# Side-chain edits in a minibinder against Aquifex aeolicus ThyX

The target is the ThyX domain of flavin-dependent thymidylate synthase from Aquifex aeolicus.

Target sequence: AVKERIKEAFPTTYGVIQRRGEIEDEELYSLPYTKDKAYVKEKIETSSGWIGLVDKLELETDMDFYTFVVECPLFVARQWMRHRFGSYNEVSKRYVGKEFLEFYLPKYIRKQAEKNKQASVDEPISESEVFIKKIENLISKSVKLYEEIIEKGGAKELARGVLPQFMKTRFYWTVPRISLDNFITLRTHEGAQKEIREFAEAIKEMVGYRGTDKKNVI

Starting binder: GAKDKKAIRKSVKEFAKAMKNKDRDKFVELMKQLDDLGFDDPNQQIIVLMIMAIGAKEGKSVDEIADLVMEVLENLSKKMFDALVEAMQ

Predicted starting complex, target first:
């Protein structure tokens, strides 16, 4: 009875959370926005990936729930997944073909902020074009090495260690409104990294923002 | 590690009561203590919160909500454990 109620209200989320061990990663990877359009929003592209809303349960409270599918670089996902009170279900690329390895290539290298050493100024350094080309070459060499290790019988889990943090990953994120608003508050701040800030702005556009105060940050 | 089921059920009732009373400050306090209450698995946390929210909206009693949560936690934990074991092979 409870399973069926959640399944009816949250069909994609049910598949991700309740059936995780019952479905293959390839099926999970391809779980689409294509079910009931009442619960799906068209994805929004960012400079480094995309995000789509795949389920929602709106109870008009701090306990509204949303499930997103996110594709973003590994270094963005690492920052994202530190946010508490959200479920993260990452899709393993080991079950999809290696032709699905995708990488974020920034258009330029941003300057380091002078006062906040963990932040940047959205201005290119003078050597940006040279470094972007070097990063592109590094990605190419890393993929070639990854493929060689795999073709020689090496384990994918070890081989993927040569792939740079610019590699994209995909995950499902189920989150209550109060935690979602905390994410938006923290990640739309001008001190947040540009790439994750763009995702926070996209989320705000999709589902709105009710604000939060510091005592409710979880 | 998970805490004793009796202690978990008591904590679930406190969450459900705070939710039904719309006591946001108490609810946030309880959310901050989730790891101490044995709800340290994010998937379990989200499922429990959804069940409580649906139950509260439907007017179910605190005891009815707790019964539903405990039933789901028992089943969900086994599936998630089995999935983890399979993924590690």
């Amino acid at each position: 009875a409870v399973k069926e109620r959640i399944k009816e209200a949250f069909p994609t989320t049910y598949g991700v959370i309740q059936r995780r061990g019952e479905i293959e990663d390839e099926e999970l990877y391809s779980l689409p926005y294509t079910k009931d359009k009442a619960y799906v929003k068209e994805k929004i592209e960012t400079s480094s990936g995309w995000i789509g809303l795949v389920d929602k349960l709106e109870l008009e409270t701090d306990m509204d729930f949303y499930t997103f599918v996110v594709e973003c670089p590994l270094f963005v996902a690492r920052q994202w997944m530190r946010h508490r009170f959200g479920s993260y279900n990452e899709v393993s690329k080991r079950y999809v073909g290696k032709e699905f390895l995708e990488f974020y290539l920034p258009k330029y290298i941003r300057k380091q902020a002078e006062k906040n050493k963990q932040a940047s100024v959205d201005e290119p350094i003078s050597e940006s074009e040279v470094f972007i080309k070097k990063i592109e070459n590094l990605i190419s060499k890393s993929v070639k090495l990854y493929e060689e290790i795999i073709e020689k019988g090496g384990a994918k889990e070890l081989a993927r260690g040569v792939l740079p943090q610019f590699m994209k990953t995909r995950f499902y994120w189920t989150v209550p409104r109060i935690s979602l608003d905390n994410f938006i508050t923290l990640r739309t701040h001008e001190g947040a990294q540009k790439e994750i800030r763009e995702f926070a702005e996209a989320i705000k556009e999709m589902v709105g923002y009710r604000g939060t105060d510091k005592k409710n940050v979880i | 590690g998970a805490k004793d089921k009796k202690a978990i059920r008591k904590s679930v009732k406190e969450f459900a009561k705070a939710m039904k009373n719309k006591d946001r400050d108490k609810f946030v306090e309880l959310m901050k203590q989730l790891d101490d209450l044995g709800f340290d698995d994010p998937n379990q946390q989200i499922i429990v919160l959804m069940i409580m929210a649906i139950g509260a909206k439907e007017g179910k009693s605190v005891d009815e909500i707790a019964d539903l949560v405990m039933e789901v936690l028992e089943n969900l934990s086994k599936k998630m454990f089995d999935a983890l074991v399979e993924a590690m092979q």

All structures and changes in binding described here are computed predictions, unconfirmed by measurement.

## Met50 to Ile, Ala83 to Thr

The candidate with isoleucine in place of Met50 and threonine in place of Ala83 shows no change in predicted affinity. Isoleucine keeps methionine's hydrophobic contacts with target Phe10 and Phe65, while threonine reaches target Arg20. Other contacts are traded as the binder shifts, and the starting design remains the incumbent.

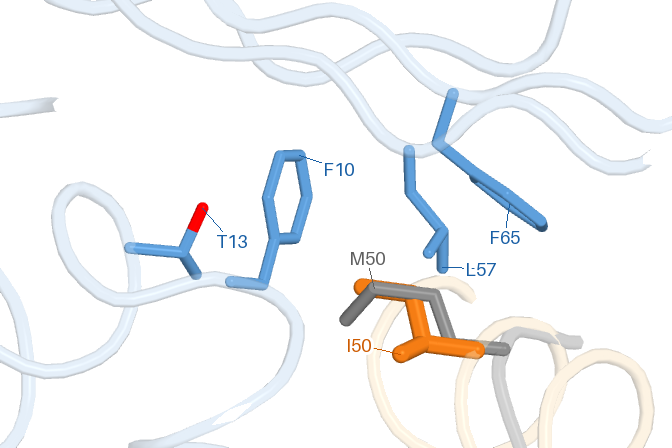
Isoleucine (orange) in place of Met50 (gray), with target Phe10, Thr13, Leu57 and Phe65 (blue). Each close-up shows one of several predicted models, with close polar atoms joined by dashes; the text counts only contacts that most of the models share.

## Arg24 to Asp, Leu34 to Phe, Leu49 to Met

The binder with aspartate in place of Arg24, phenylalanine in place of Leu34 and methionine in place of Leu49 is predicted to match the incumbent. A salt bridge to target Asp62 becomes a like-charge pairing, and position 34 leaves target Phe85. New packing against target Ile178 and Pro176 may compensate.

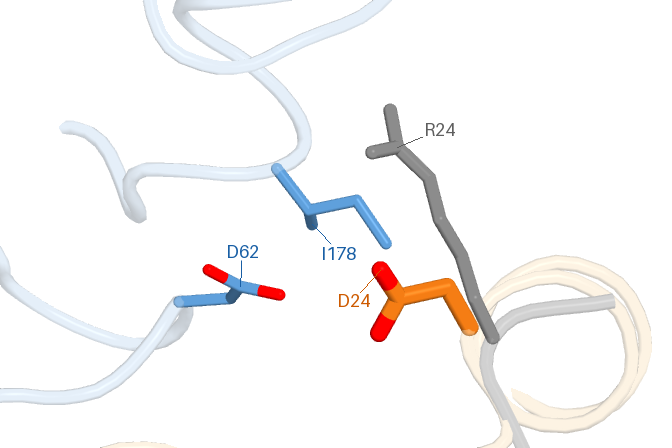
Aspartate in place of Arg24, with target Asp62 and Ile178 and the old binder overlaid on the new pose.

## Asn43 to Asp

With aspartate in place of Asn43, modelled binding is on a par with the incumbent's. The similarly shaped side chain keeps the hydrogen bond to target Ser87 and adds a salt bridge to target Arg19, perhaps offset by the cost of desolvating the charges.

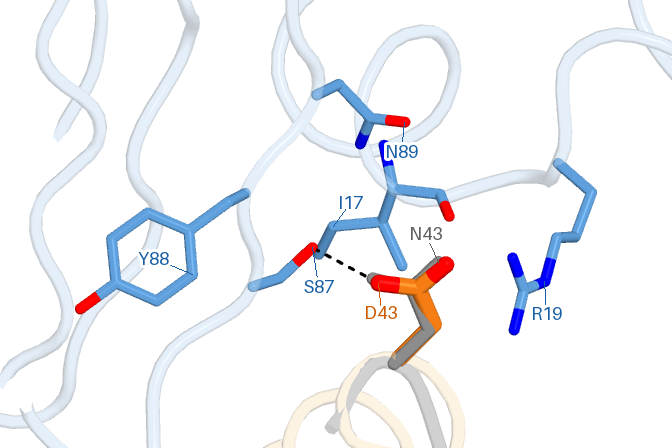
Aspartate in place of Asn43, with target Ile17, Arg19 and Ser87.

## Lys32 to Glu, Ile54 to Val, Val85 to Ala

Glutamate in place of Lys32, valine in place of Ile54 and alanine in place of Val85 slightly improve predicted engagement. Position 32 exchanges a hydrogen bond to the backbone of target Lys215 for packing against target Phe85. The smaller Val54 meets target Val2 and Leu59 as the binder shifts, while position 85 makes no lasting contact. Credit cannot be divided, and all three edits carry forward.

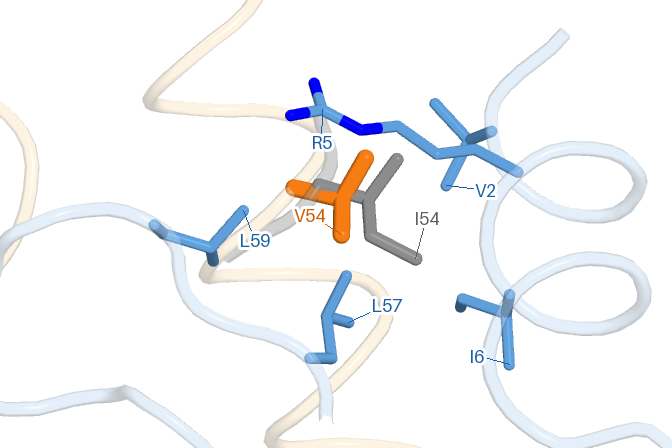
Valine in place of Ile54, with target Val2, Arg5, Leu57 and Leu59.

## Ile51 to Met

For methionine in place of Ile51, computed binding is weaker than the incumbent's. The longer chain presses against target Val2 and Ile6, which isoleucine only grazes. However, the binder moves and loses contacts at target Ile178 and Phe85, suggesting that added bulk disturbs the wider fit.

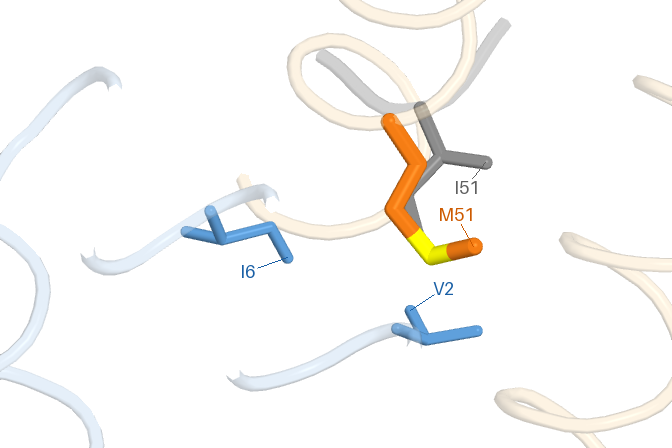
Methionine in place of Ile51, with target Val2 and Ile6.

## Leu49 to Met, Glu71 to Asp

The candidate with methionine in place of Leu49 and aspartate in place of Glu71 shows a slight loss in predicted affinity. Methionine retains target Phe65 but releases Met63, and the shorter acid loses the salt bridge to target Lys3. Either could contribute.

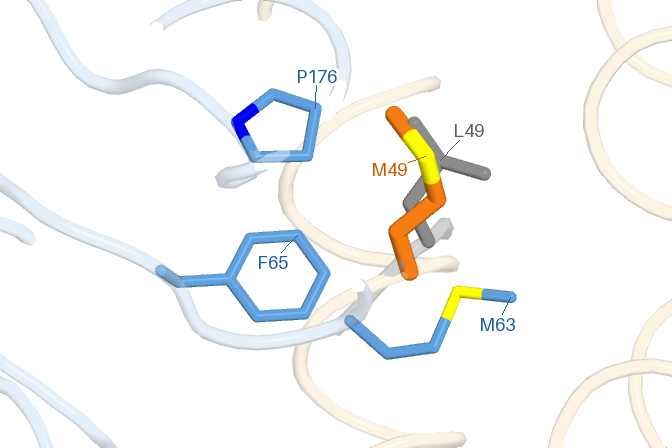
Methionine in place of Leu49, with target Met63, Phe65 and Pro176.

## Pro42 to Tyr, Asn43 to Ser, Lys60 to Leu

The binder with tyrosine in place of Pro42, serine in place of Asn43 and leucine in place of Lys60 is expected to underperform the incumbent. Position 42 moves from target Ser87 to Arg84 and Phe85. Serine keeps the hydrogen bond to target Ser87 but trades Asn89 for Arg20, and position 60 stays peripheral. The rearrangement near the start of binder helix 3 may be responsible.

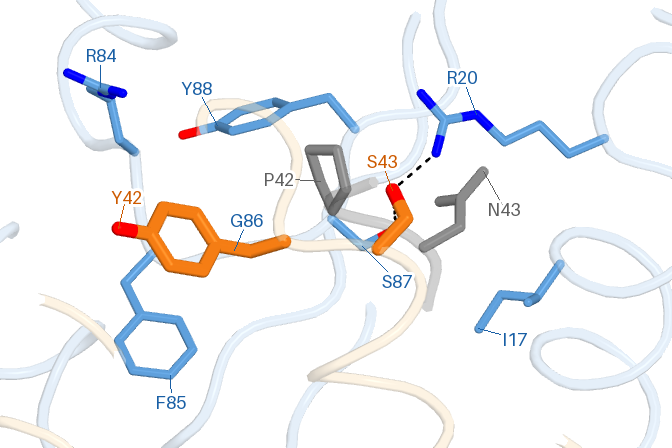
Serine in place of Asn43 and tyrosine in place of Pro42, with target Arg20, Arg84, Phe85 and Ser87.

## Arg24 to Leu

With leucine in place of Arg24, the binder performs level with the incumbent in the prediction. The salt bridge to target Asp62 gives way to packing against target Asp62 and Met63, apparently an even exchange.

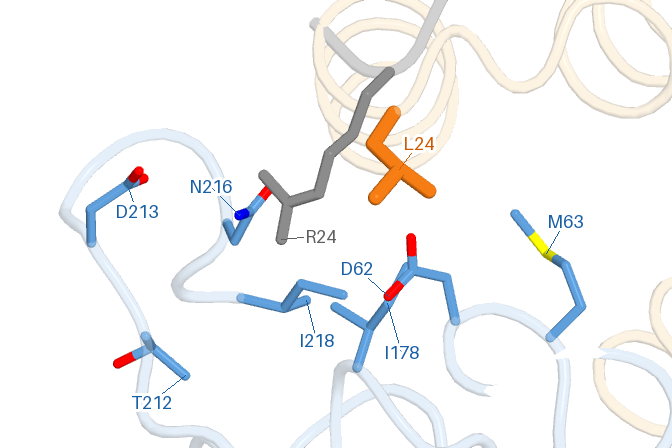
Leucine in place of Arg24, with target Asp62, Met63 and Asn216.

## Leu49 to Tyr

Tyrosine in place of Leu49 leaves modelled engagement comparable to the incumbent's. Both side chains rest against target Met63 and Phe65, so this hydrophobic patch seems to accept a ring without rewarding it.

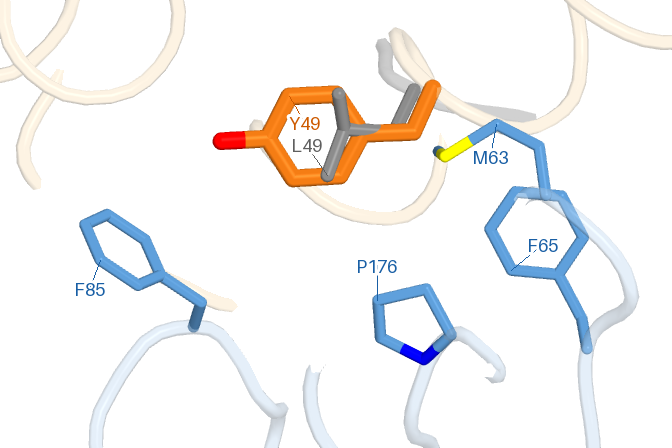
Tyrosine in place of Leu49, with target Met63 and Phe65.

## Asn43 to His, Val54 to Ile, Lys57 to Tyr

For histidine in place of Asn43, isoleucine in place of Val54 and tyrosine in place of Lys57, predicted binding is about equal to the incumbent's. Histidine preserves the hydrogen bond to target Ser87. Isoleucine leaves target Leu59 for Leu57, while tyrosine covers target Leu59 at the expense of lysine's bond to its backbone.

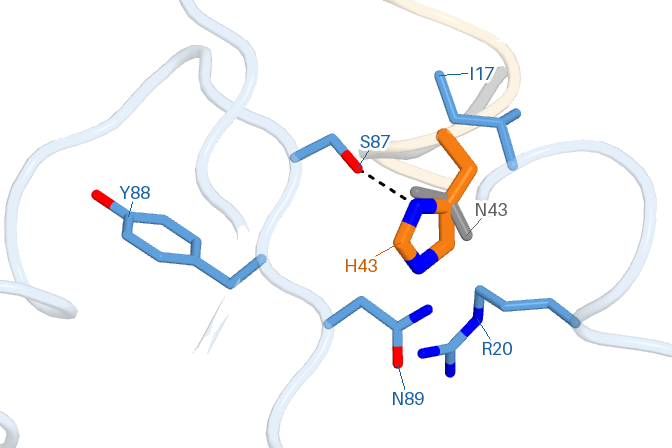
Histidine in place of Asn43, with target Arg20, Ser87 and Asn89.

## Val54 to Ile, Lys57 to Arg

The candidate with isoleucine in place of Val54 and arginine in place of Lys57 loses predicted affinity. Position 54 gives up target Val2 and Leu59 for Leu57. Arginine lies against target Leu59 without lysine's hydrogen bond, and either change may underlie the poorer fit.

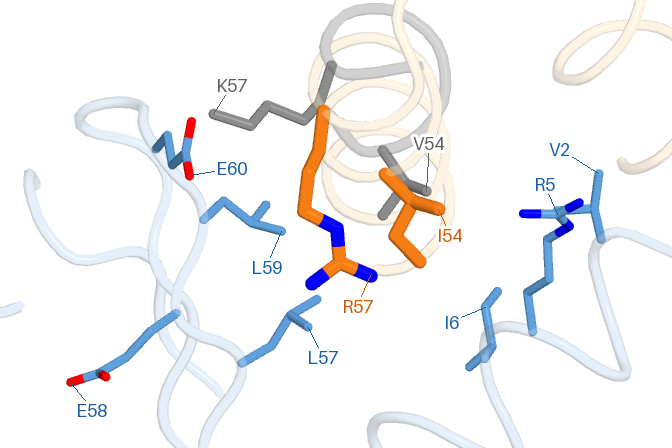
Isoleucine in place of Val54 and arginine in place of Lys57, with target Val2, Leu57 and Leu59.

## Arg24 to Glu, Ile51 to Tyr, Lys79 to Leu

The binder with glutamate in place of Arg24, tyrosine in place of Ile51 and leucine in place of Lys79 is computed to match the incumbent. The salt bridge from position 24 to target Asp62 disappears, but binder Lys22 supplies another. Tyrosine spreads over target Val2, Lys3 and Ile6, so bulk here need not always be costly, and position 79 moves from target Gln18 to Glu22.

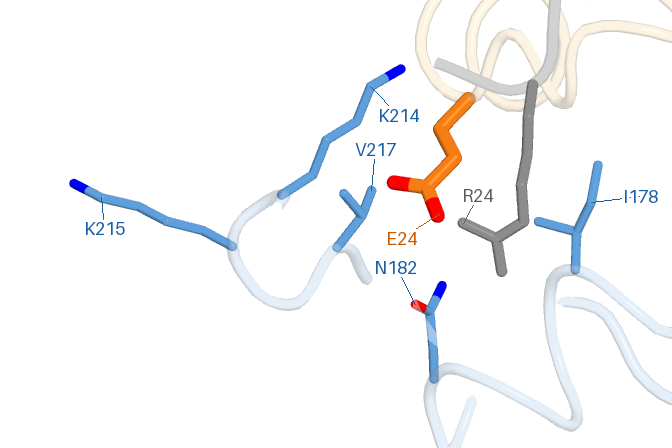
Glutamate in place of Arg24, with target Lys214 and Val217 and the old binder overlaid on the new pose.

## Ala53 to Phe, Val72 to Asp, Lys79 to His

With phenylalanine in place of Ala53, aspartate in place of Val72 and histidine in place of Lys79, modelled binding is worse than the incumbent's. Phenylalanine adds target Leu59 to its partners, aspartate pairs with target Lys3, and histidine bonds to the backbone of target Gly21. These local gains do not explain the decline, though binder Arg24 loses its salt bridge elsewhere.

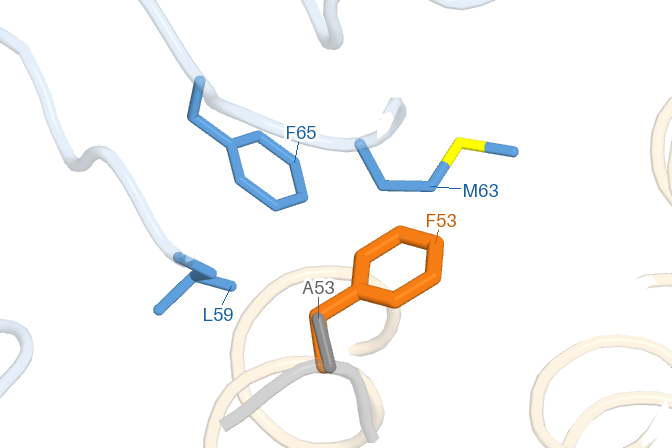
Phenylalanine in place of Ala53, with target Leu59, Met63 and Phe65.

## Ile46 to Thr

Threonine in place of Ile46 has little effect on predicted engagement. Also beta-branched, it keeps target Thr174 and exchanges target Gly86 and Ser87 for Phe10 and Phe65 as the binder resettles. The incumbent stands.

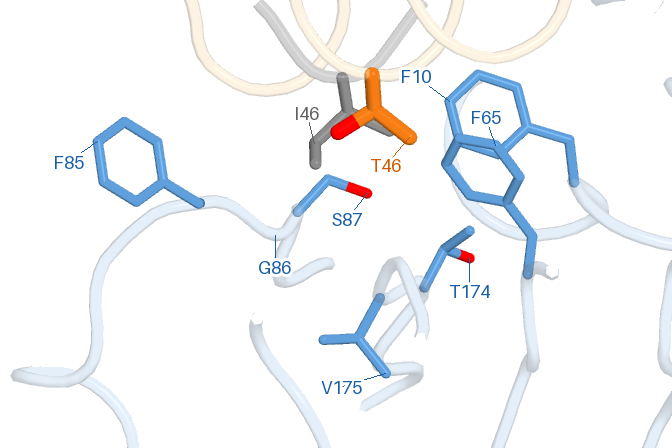
Threonine in place of Ile46, with target Phe10, Phe65, Ser87 and Thr174.

## Phe27 to Leu

For leucine in place of Phe27, computed binding is stronger than the incumbent's. Leucine only brushes target Met63, where the ring had rested, but binder Met19 now reaches that residue and binder Arg24 bonds to the backbone of target Lys215. Removing bulk plausibly lets these neighbours settle. The edit carries forward.

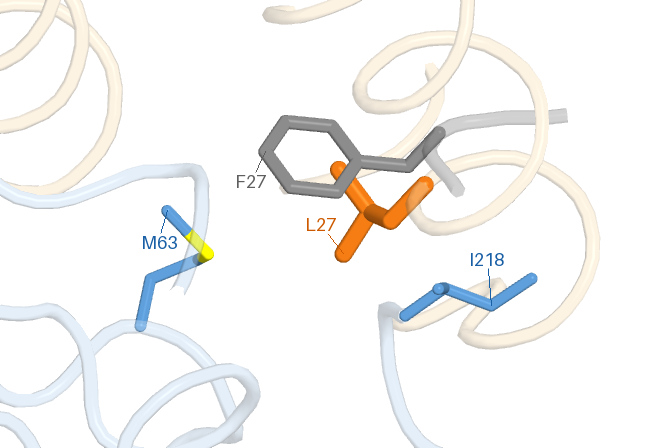
Leucine in place of Phe27, with target Met63 and Ile218.

## Val54 to Ile

The candidate with isoleucine in place of Val54 shows a loss in predicted affinity. Valine touches target Val2, Arg5, Ile6 and Leu59, whereas isoleucine swaps the last two for Leu57. Tested alone, the extra carbon appears to fit poorly, and valine stays.

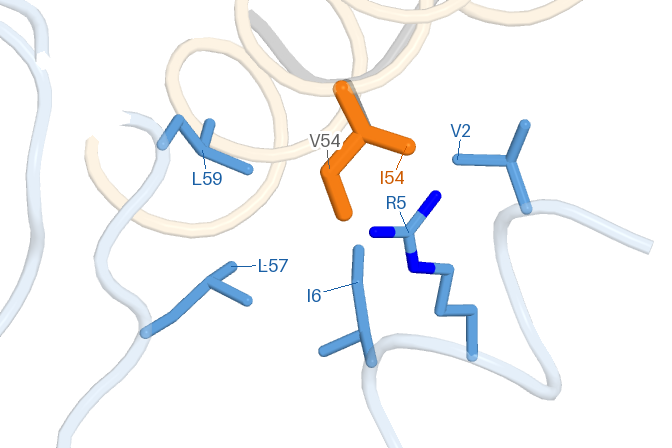
Isoleucine in place of Val54, with target Val2, Arg5, Ile6, Leu57 and Leu59.

## Lys22 to Gly, Leu76 to Gly

The binder with glycine in place of both Lys22 and Leu76 is predicted to outbind the incumbent. Neither old loop residue holds the target, and of the glycines only Gly22 grazes it, at target Asp62. Greater backbone freedom may permit the altered pose, in which binder Ile46 gains target Phe65 and Pro176, and binder Phe81 gains target Ile6. Both edits are kept.

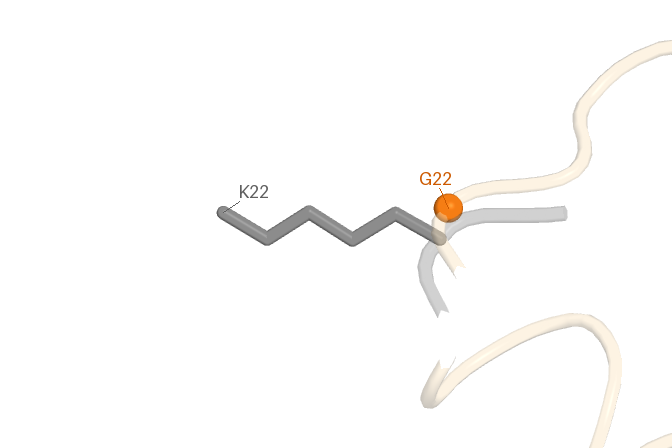
Glycine in place of Lys22, with no target residue near enough to draw.

## Glu58 to Lys

With lysine in place of Glu58, modelled binding is slightly better than the incumbent's. Glutamate only skims target Arg5 and lysine has no steady partner, so direct contacts do not explain the gain. The edit is kept.

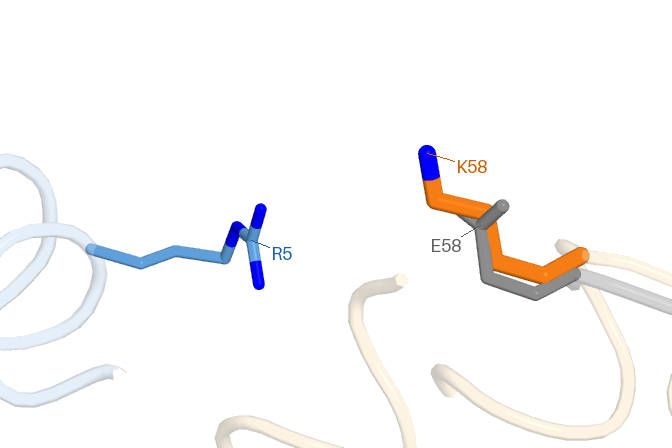
Lysine in place of Glu58, with target Arg5.

## The resulting binder and the target's preferences

The best design, predicted to bind far better than the start, is: GAKDKKAIRKSVKEFAKAMKNGDRDKLVELMEQLDDLGFDDPNQQIIVLMIMAVGAKKGKSVDEIADLVMEVLENGSKKMFDALAEAMQ

It carries Gly22, Leu27, Glu32, Val54, Lys58, Gly76 and Ala85.

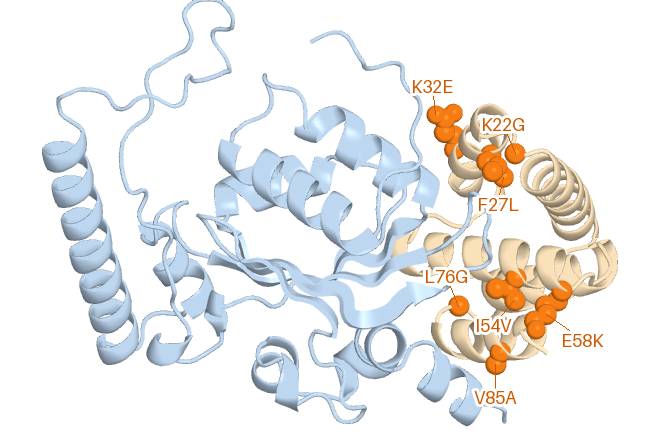
The final complex, with the target pale blue, the binder pale orange and side chains that differ from the start as orange spheres.

The predictions favor a broad hydrophobic face. Binder Phe15, Met19, Leu27 and Leu49 surround target Met63, binder Ile46, Leu49 and Met50 cover target Phe65, and binder Met31 and Glu32 lean on target Phe85. In binder helix 5, Phe81, Leu84, Ala85 and Met88 extend this face across target Val2, Ile6, Phe10 and Tyr14.

Polar contacts complete the interface. Binder position 43 suits a hydrogen-bonding partner for target Ser87, and binder Lys57 bonds to the backbone of target Leu59. Binder Arg24 pairs with target Asp62 and Asp181, although earlier candidates tolerate its replacement.

The predictions also favor modest size, with leucine at binder position 27, valine at 54 and glycines together at 22 and 76. They disfavor methionine at 51 and isoleucine at 54, and give no reason to add bulk or salt bridges for a local contact when packing elsewhere is lost.